The target is translation initiation factor eIF4E from Cyanidiaceae.

Target sequence: MTGDQGSNETEQEKSVHPLQFSWTFWYDMPRGIKPSQENWSNNVKAFAEIDSVEKFWAVINNIVEPSRLPPGSNLHVFKQGIRPEWEDAMNEAGGKWVVTLPKKELARIDEFWLNSLIAILGEHFEAKASDDICGFVVSVRRDKGRLALWNKSALREDLRRSIGKRWREVLCERGLPRDLELEYMVHKDAMAYDRSYVGKALDRL

Starting nanobody, numbered sequentially along the chain: QVQLVESGGGLVQVGGSLRLSCVVSGSTFRYPTVGWYRQAPGKRREMVADISGFGTTNYAGSVKGRFTISRDNAKKTSYLQMNNVKPEDTGVYYCRLSGLVTYWGQGTQVTVSS

Folding the sequences together gives this model.
Amino acid sequence: MTGDQGSNETEQEKSVHPLQFSWTFWYDMPRGIKPSQENWSNNVKAFAEIDSVEKFWAVINNIVEPSRLPPGSNLHVFKQGIRPEWEDAMNEAGGKWVVTLPKKELARIDEFWLNSLIAILGEHFEAKASDDICGFVVSVRRDKGRLALWNKSALREDLRRSIGKRWREVLCERGLPRDLELEYMVHKDAMAYDRSYVGKALDRL
Amino acid sequence: QVQLVESGGGLVQVGGSLRLSCVVSGSTFRYPTVGWYRQAPGKRREMVADISGFGTTNYAGSVKGRFTISRDNAKKTSYLQMNNVKPEDTGVYYCRLSGLVTYWGQGTQVTVSS
């Protein structure tokens, strides 16, 4: 073994592969230790920030996979500076492509999740579409899972569809059943639904 | 430094078998998809097979049923078992590691002779 411990960090920095954007990982589960005492948003916890290929894998190798998370868990990966809430300024005019995995497909949730992250963080989308992406969410429930890809311009059909079509390709390449649809939901419509509005997906793929 | 080193190529008779290996160093191997591609002289490089970190596989139609891809995450190695080889299987076989960044090996020659 050579005595290059001091110089290894310098050489390691030279070999670092930066990502186009910095990303923040968040976790929440609504039934935390003190879920009702503080405001609800205190249950969403940032736990990692990454800006390189190496840091991405360091996080992935050290977290619990979605399939092993308790039902009720959400895992969010958003561009640095964007909170995983529709009320964030970058999200308020936006929406999300959603795929719902039925119980029989839940064994595949980790693969769909990770391959989606690779495509998103690795910029496997067209440049304008990548710029419009805000983040990605996996939601674990008892009898289903959801994957959601958020973008900031819900009403830009060209961007929305470019994102959705490429994402469907990524999912289908790894075996997403062709009969599972991606549905596009506008964030503001989901809010109106809670008030008395029965909203529908703006778009489907 | 990420390196992909293929081995196991050589001369094989039509109908015979050959096993290729790809050893990966300097990168996470557990999750990225690893695959085998081939290129005959004067032709484009084409996908032969790949296998995700979760074990799902894809095969080119021309090799389905004859070739089997596998991976050993502990050894950071992918294998391509080539059975019932045909003359059109002749070419240079390249290992590919597909993650956020894609890496290629230098290739190993397979020549199918009658």

Every structure and every statement about binding here comes from computed predictions, not measurements.

The first mutant adds P32I and S52D to the starting nanobody, our initial reference, and predicted affinity decreases sharply. In the reference, binder Pro32 in CDR1 rests against target Trp57, while binder Ser52 in CDR2 hydrogen-bonds to target Glu111. The mutant cannot be placed reliably on the target, so there are no new contacts to interpret and neither mutation can be singled out.

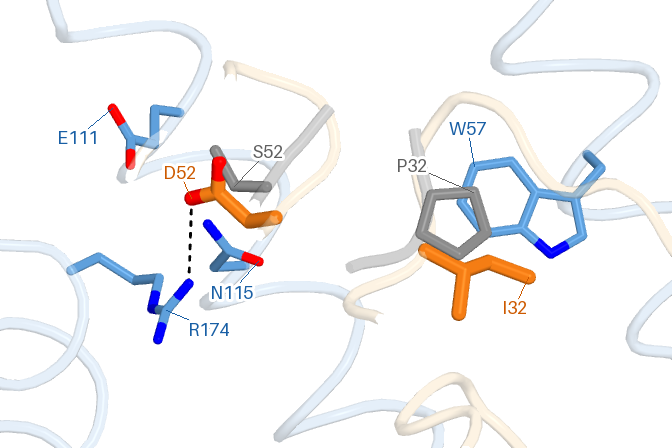
P32I and S52D near target Trp57, Glu111, Asn115 and Arg174, with old side chains in gray, new ones in orange and target residues in blue. Only one of the repeated predictions is pictured each time, with dashes for its possible hydrogen bonds; the text follows the consensus of the predictions, so the two can differ.

Pairing P32L with F54L is expected to give a much weaker binder. Besides altering the proline next to target Trp57, this removes the ring of binder Phe54, which lies across target Asp110, Glu111 and Leu114. Leucine is still hydrophobic but may cover that stretch of helix less well, although the mutant's placement is too uncertain to check.

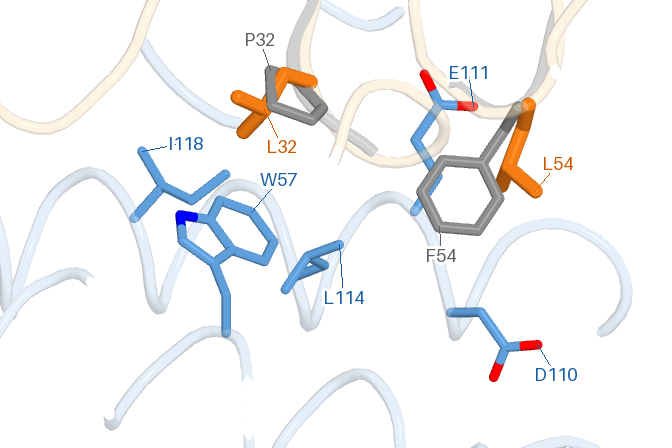
P32L and F54L, overlaid on the reference pose, with target Trp57, Asp110, Glu111, Leu114 and Ile118.

F54S and T56S together are expected to hurt badly. Binder Thr56 normally hydrogen-bonds to target Glu111 and shares a backbone hydrogen bond with target Arg174. Serine keeps the hydroxyl at position 56, whereas at 54 it gives up an entire aromatic ring. That makes the ring the likelier loss, but no dependable complex emerges to confirm it.

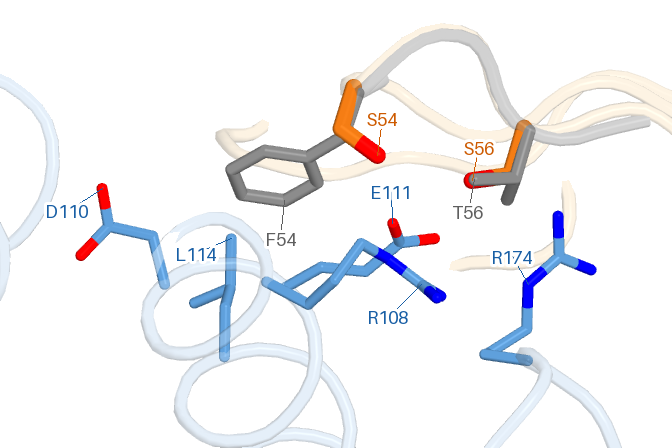
F54S and T56S, overlaid on the reference pose, with target Arg108, Asp110, Glu111, Leu114 and Arg174.

With S52D and T102V, predicted affinity decreases steeply. Binder Thr102 has no lasting contact with the target, while Ser52 offers a neutral hydrogen-bonding partner to target Glu111. An aspartate beside that glutamate may be hard to accommodate in this version of the nanobody, but the binding mode is unresolved and an effect of Val102 cannot be excluded. The starting design remains the reference.

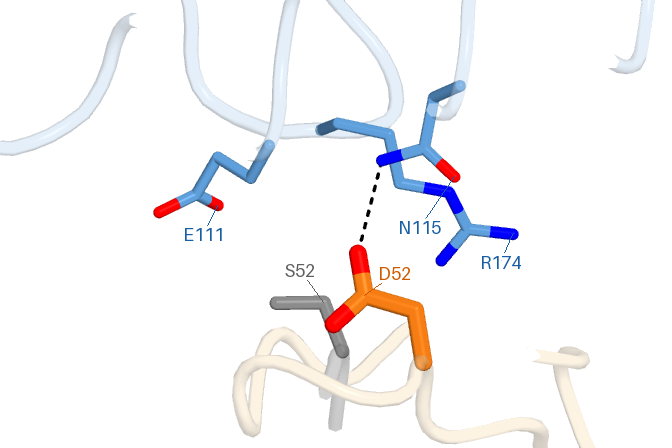
S52D with target Glu111, Asn115 and Arg174.

The mutant carrying Y31R and V101R is expected to be a stronger binder, and it becomes the reference. Binder Tyr31 lies against target Trp57, Ile60 and Leu114 and hydrogen-bonds to Glu65. Arginine lets go of Ile60, keeps the other two packing partners and forms a salt bridge with Glu65. Its hydrocarbon stem and charged tip seem to suit a hydrophobic patch with an acid at its edge.

In CDR3, binder Val101 only grazes target Val53, whereas Arg101 leans on target His17 and hydrogen-bonds to the backbone of Pro18. Binder Leu100 also picks up target Gly122. Either mutation, or both, could account for the gain.

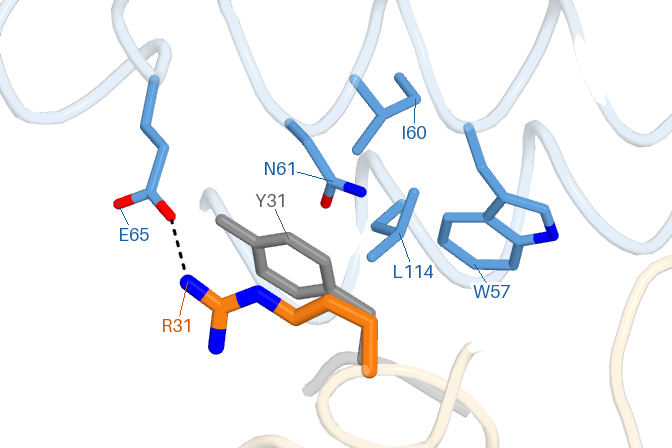
Y31R with target Trp57, Ile60, Asn61, Glu65 and Leu114.

On this reference, G99W is expected to hurt. Binder Gly99 makes only glancing contact with target Ile118 and His124. Tryptophan reaches target His17, Val53 and Trp57 and adds a backbone hydrogen bond with Trp57, but binder Thr28 loses Trp57 and binder Arg101 loses His17. The large ring appears to compete for surface that the nanobody already uses, so its new contacts need not amount to a better interface.

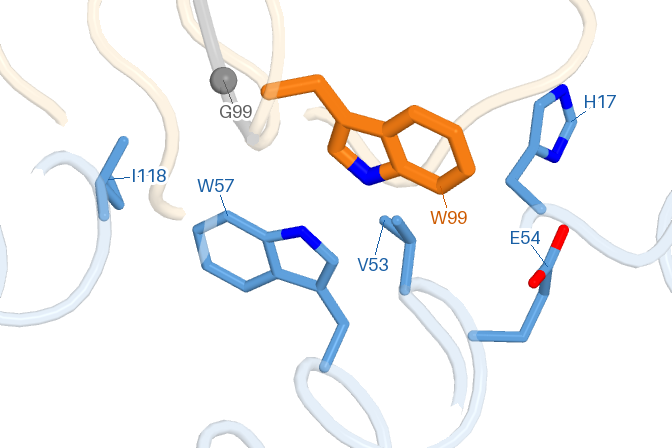
G99W with target His17, Val53, Glu54, Trp57 and Ile118.

Combining D50W and S52H produces a large decrease in predicted affinity. Binder Asp50 forms a salt bridge with target Arg174, which tryptophan cannot reproduce, and histidine puts a ring where the small Ser52 meets target Glu111. Lost charge pairing and crowding are both plausible causes, though the mutant has no trustworthy pose to distinguish them.

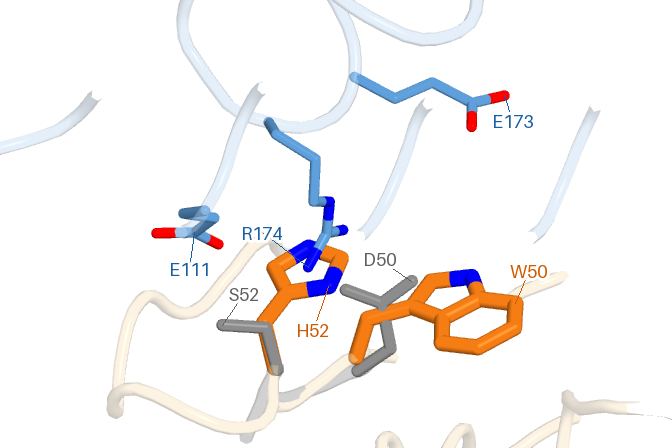
D50W and S52H, overlaid on the reference pose, with target Glu111, Glu173 and Arg174.

P32I on its own is expected to help, and it joins the two arginines in the reference. Proline and isoleucine both touch target Trp57, so the contact partner does not explain the gain. Isoleucine may fit the indole ring better or free the loop from proline's backbone constraint. The same mutation was part of the first mutant, which shows that a poor pair does not rule out each of its members in another setting.

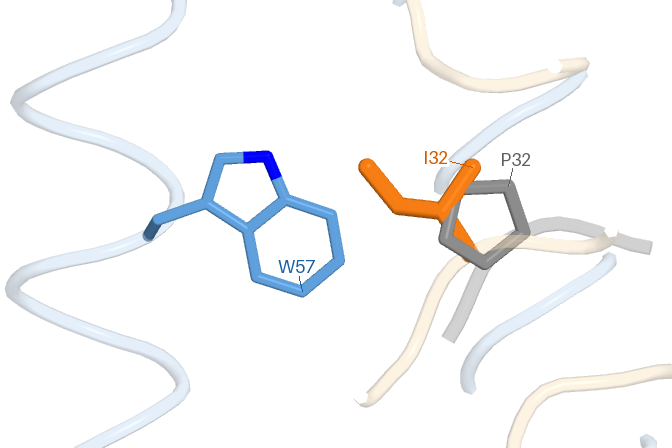
P32I with target Trp57.

D50R with G99K is expected to make a far weaker binder. The charge reversal at binder position 50 replaces the salt-bridge partner of target Arg174 with another arginine. Binder Gly99, which now shares a backbone hydrogen bond with target His124, acquires a long charged side chain. Repulsion or crowding could be responsible, but the prediction settles on no clear arrangement.

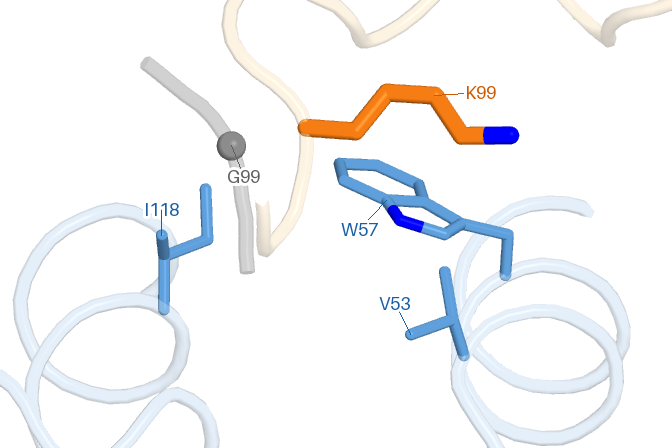
G99K with target Val53, Trp57 and Ile118.

L100F leaves predicted affinity about the same. Binder Leu100 sits in a hydrophobic patch formed by target Val53, Phe56, Ile118, Leu121 and Gly122, with a backbone hydrogen bond to His124. Phenylalanine keeps all of these and extends to target Leu19 and Trp57, but binder Arg101 loses its hold on target His17 and Pro18. The gains and losses may cancel, and the reference keeps leucine.

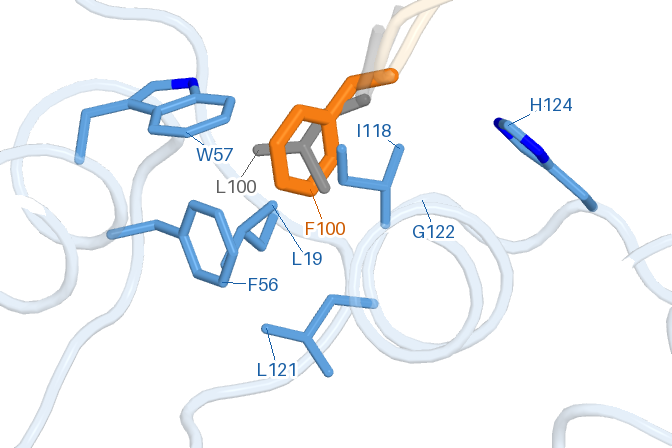
L100F with target Leu19, Phe56, Trp57, Ile118, Leu121, Gly122 and His124.

When S52Q and G99P come together, predicted affinity decreases greatly. Glutamine lengthens binder residue 52, which in this reference fits between target Glu111 and Arg174. Proline stiffens the backbone and removes its amide hydrogen where binder Gly99 bonds to target His124. Either could disturb the fit, and without a credible modelled complex the cause stays open.

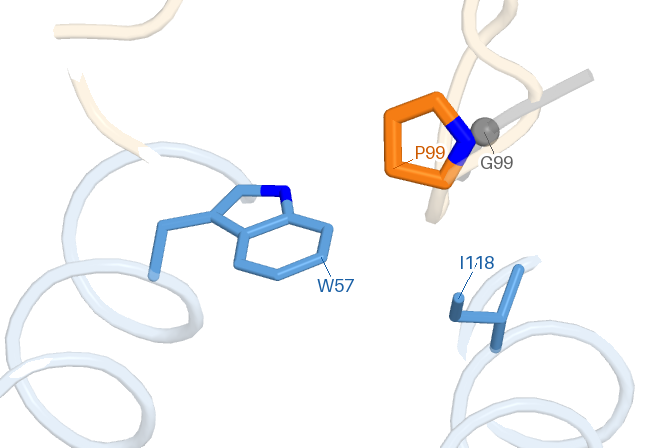
G99P with target Trp57 and Ile118.

The single mutation F54L is expected to give a weaker binder. Where binder Phe54 spans target Asp110, Glu111 and Leu114, leucine reaches only Glu111. With no second mutation to confuse matters, this suggests that the breadth of the ring is useful. Even acidic residues have carbon atoms that a flat side chain can lie against.

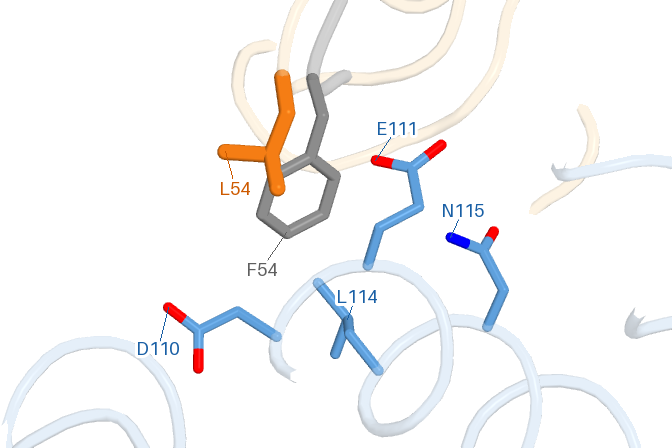
F54L with target Asp110, Glu111, Leu114 and Asn115.

For T33A, predicted affinity decreases. Binder Thr33 only brushes target Asn115 and Arg174, and alanine retains a faint contact with Arg174. Such marginal contacts do not explain the result, though threonine may help to support the shape of the nanobody's binding surface.

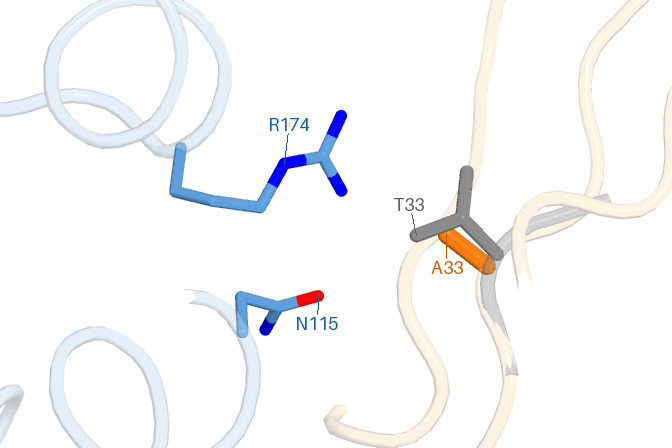
T33A with target Asn115 and Arg174.

R31K plus I32V is expected to make little difference, and the reference stands. Binder Lys31 keeps the packing against target Trp57 and Leu114 but lacks the salt bridge to Glu65, while binder Val32 still meets Trp57. Packing may therefore matter more here than that particular bridge, although the two mutations could also offset each other.

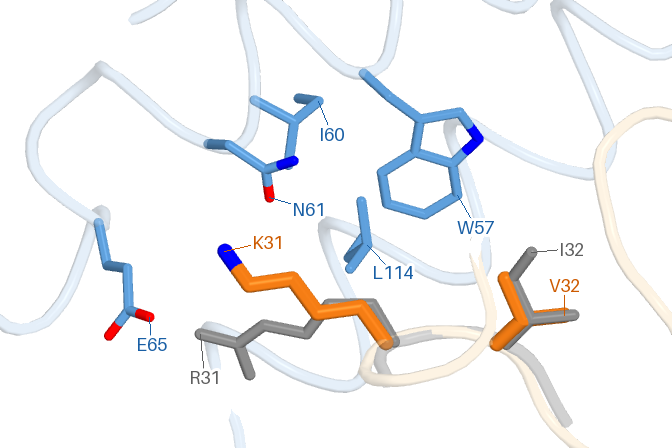
R31K and I32V with target Trp57, Ile60, Asn61, Glu65 and Leu114.

With S52D and Y103F, predicted affinity increases, and both mutations enter the reference. Binder Asp52 gives up serine's hydrogen bond to target Glu111 and sits against that like charge, but it gains a salt bridge with target Arg174 and a hydrogen bond to Asn115. Binder Thr56 adds a hydrogen bond to target Arg108 and packing against Arg174, while binder Leu100 loses its backbone bond to target His124. Binder Tyr103 only skims target His17, and Phe103 has no persistent contact.

The contacts point toward Asp52, although no mutant isolates it. Both earlier mutants containing S52D fared very poorly, with different partner mutations and without Arg31, Ile32 or Arg101. Whether the aspartate's new bonds outweigh its repulsion probably depends on the rest of the nanobody.

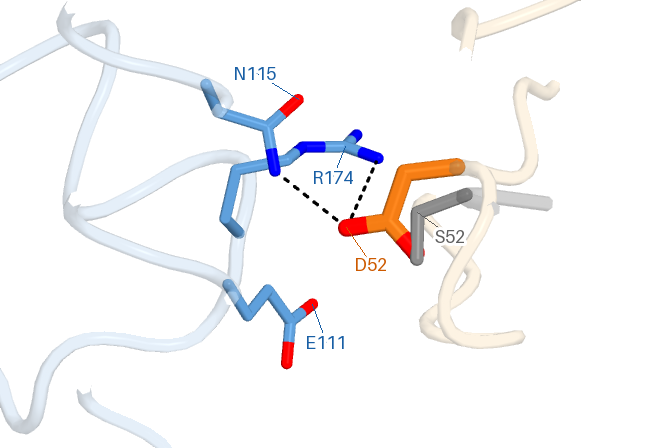
S52D with target Glu111, Asn115 and Arg174.

Adding S98D and L100I is expected to hurt severely, so neither is kept. Binder Ser98 lies at the fringe of target Ile118 and His124, and aspartate finds no stable partner there. Binder Ile100 touches the same hydrophobic residues as leucine, which by now include target Leu19. Elsewhere, binder Arg31 gains target Ile60 and binder Asn58 bonds to the backbone of target Glu173, but the hydrogen bonds linking binder Thr56 to target Arg108 and binder Gly99 to target His124 disappear. These exchanges do not readily explain so large a drop. An unpaired charge near a hydrophobic surface, or isoleucine's branching close to the backbone, may unsettle CDR3.

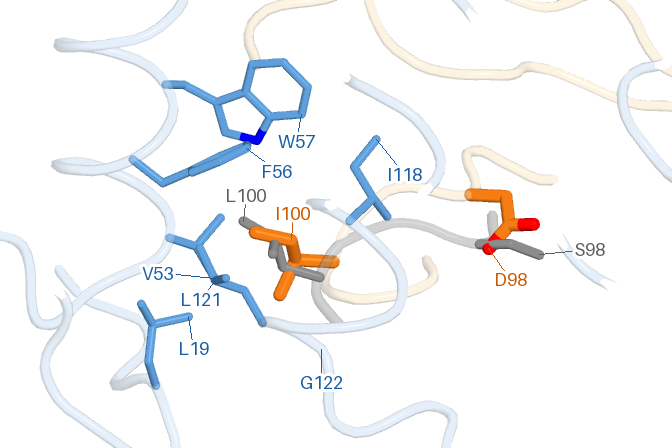
S98D and L100I with target Leu19, Val53, Phe56, Trp57, Ile118, Leu121 and Gly122.

The best design overall carries Y31R, P32I, S52D, V101R and Y103F. Its interface is modelled with confidence, and it is expected to be a much stronger binder than the starting nanobody.

Final sequence: QVQLVESGGGLVQVGGSLRLSCVVSGSTFRRITVGWYRQAPGKRREMVADIDGFGTTNYAGSVKGRFTISRDNAKKTSYLQMNNVKPEDTGVYYCRLSGLRTFWGQGTQVTVSS

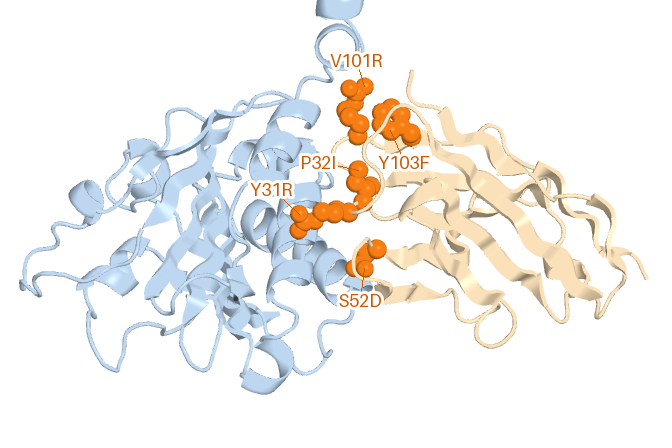
The whole final complex, with the target in pale blue, the binder in pale orange and the side chains that differ from the start as orange spheres.

The predictions favor a binder that engages this target with all three loops. In CDR1, they favor a long side chain at position 31 lying against target Trp57 and Leu114, with arginine also reaching Glu65, and a branched hydrophobic residue at 32 beside Trp57. Lysine with valine does about as well as arginine with isoleucine.

In CDR2, they favor aspartate at 50 facing target Arg174, a broad aromatic ring at 54 over target Asp110, Glu111 and Leu114, and threonine at 56 hydrogen-bonding to target Arg108 and Glu111. Binder position 52 suits a small polar residue, with aspartate favored only alongside the final design's other mutations.

In CDR3, they favor glycine at 99 beside target His124, leucine or phenylalanine at 100 in the hydrophobic patch around target Phe56, Ile118 and Leu121, and arginine at 101 against target His17.

The clearest things to avoid in the binder, each seen in a single mutation, are shrinking Phe54, trimming Thr33 to alanine and putting a bulky ring at 99. Paired mutations also warn, less specifically, against removing the negative charge at 50, placing histidine or glutamine at 52, placing lysine or proline at 99, and combining Asp98 with Ile100.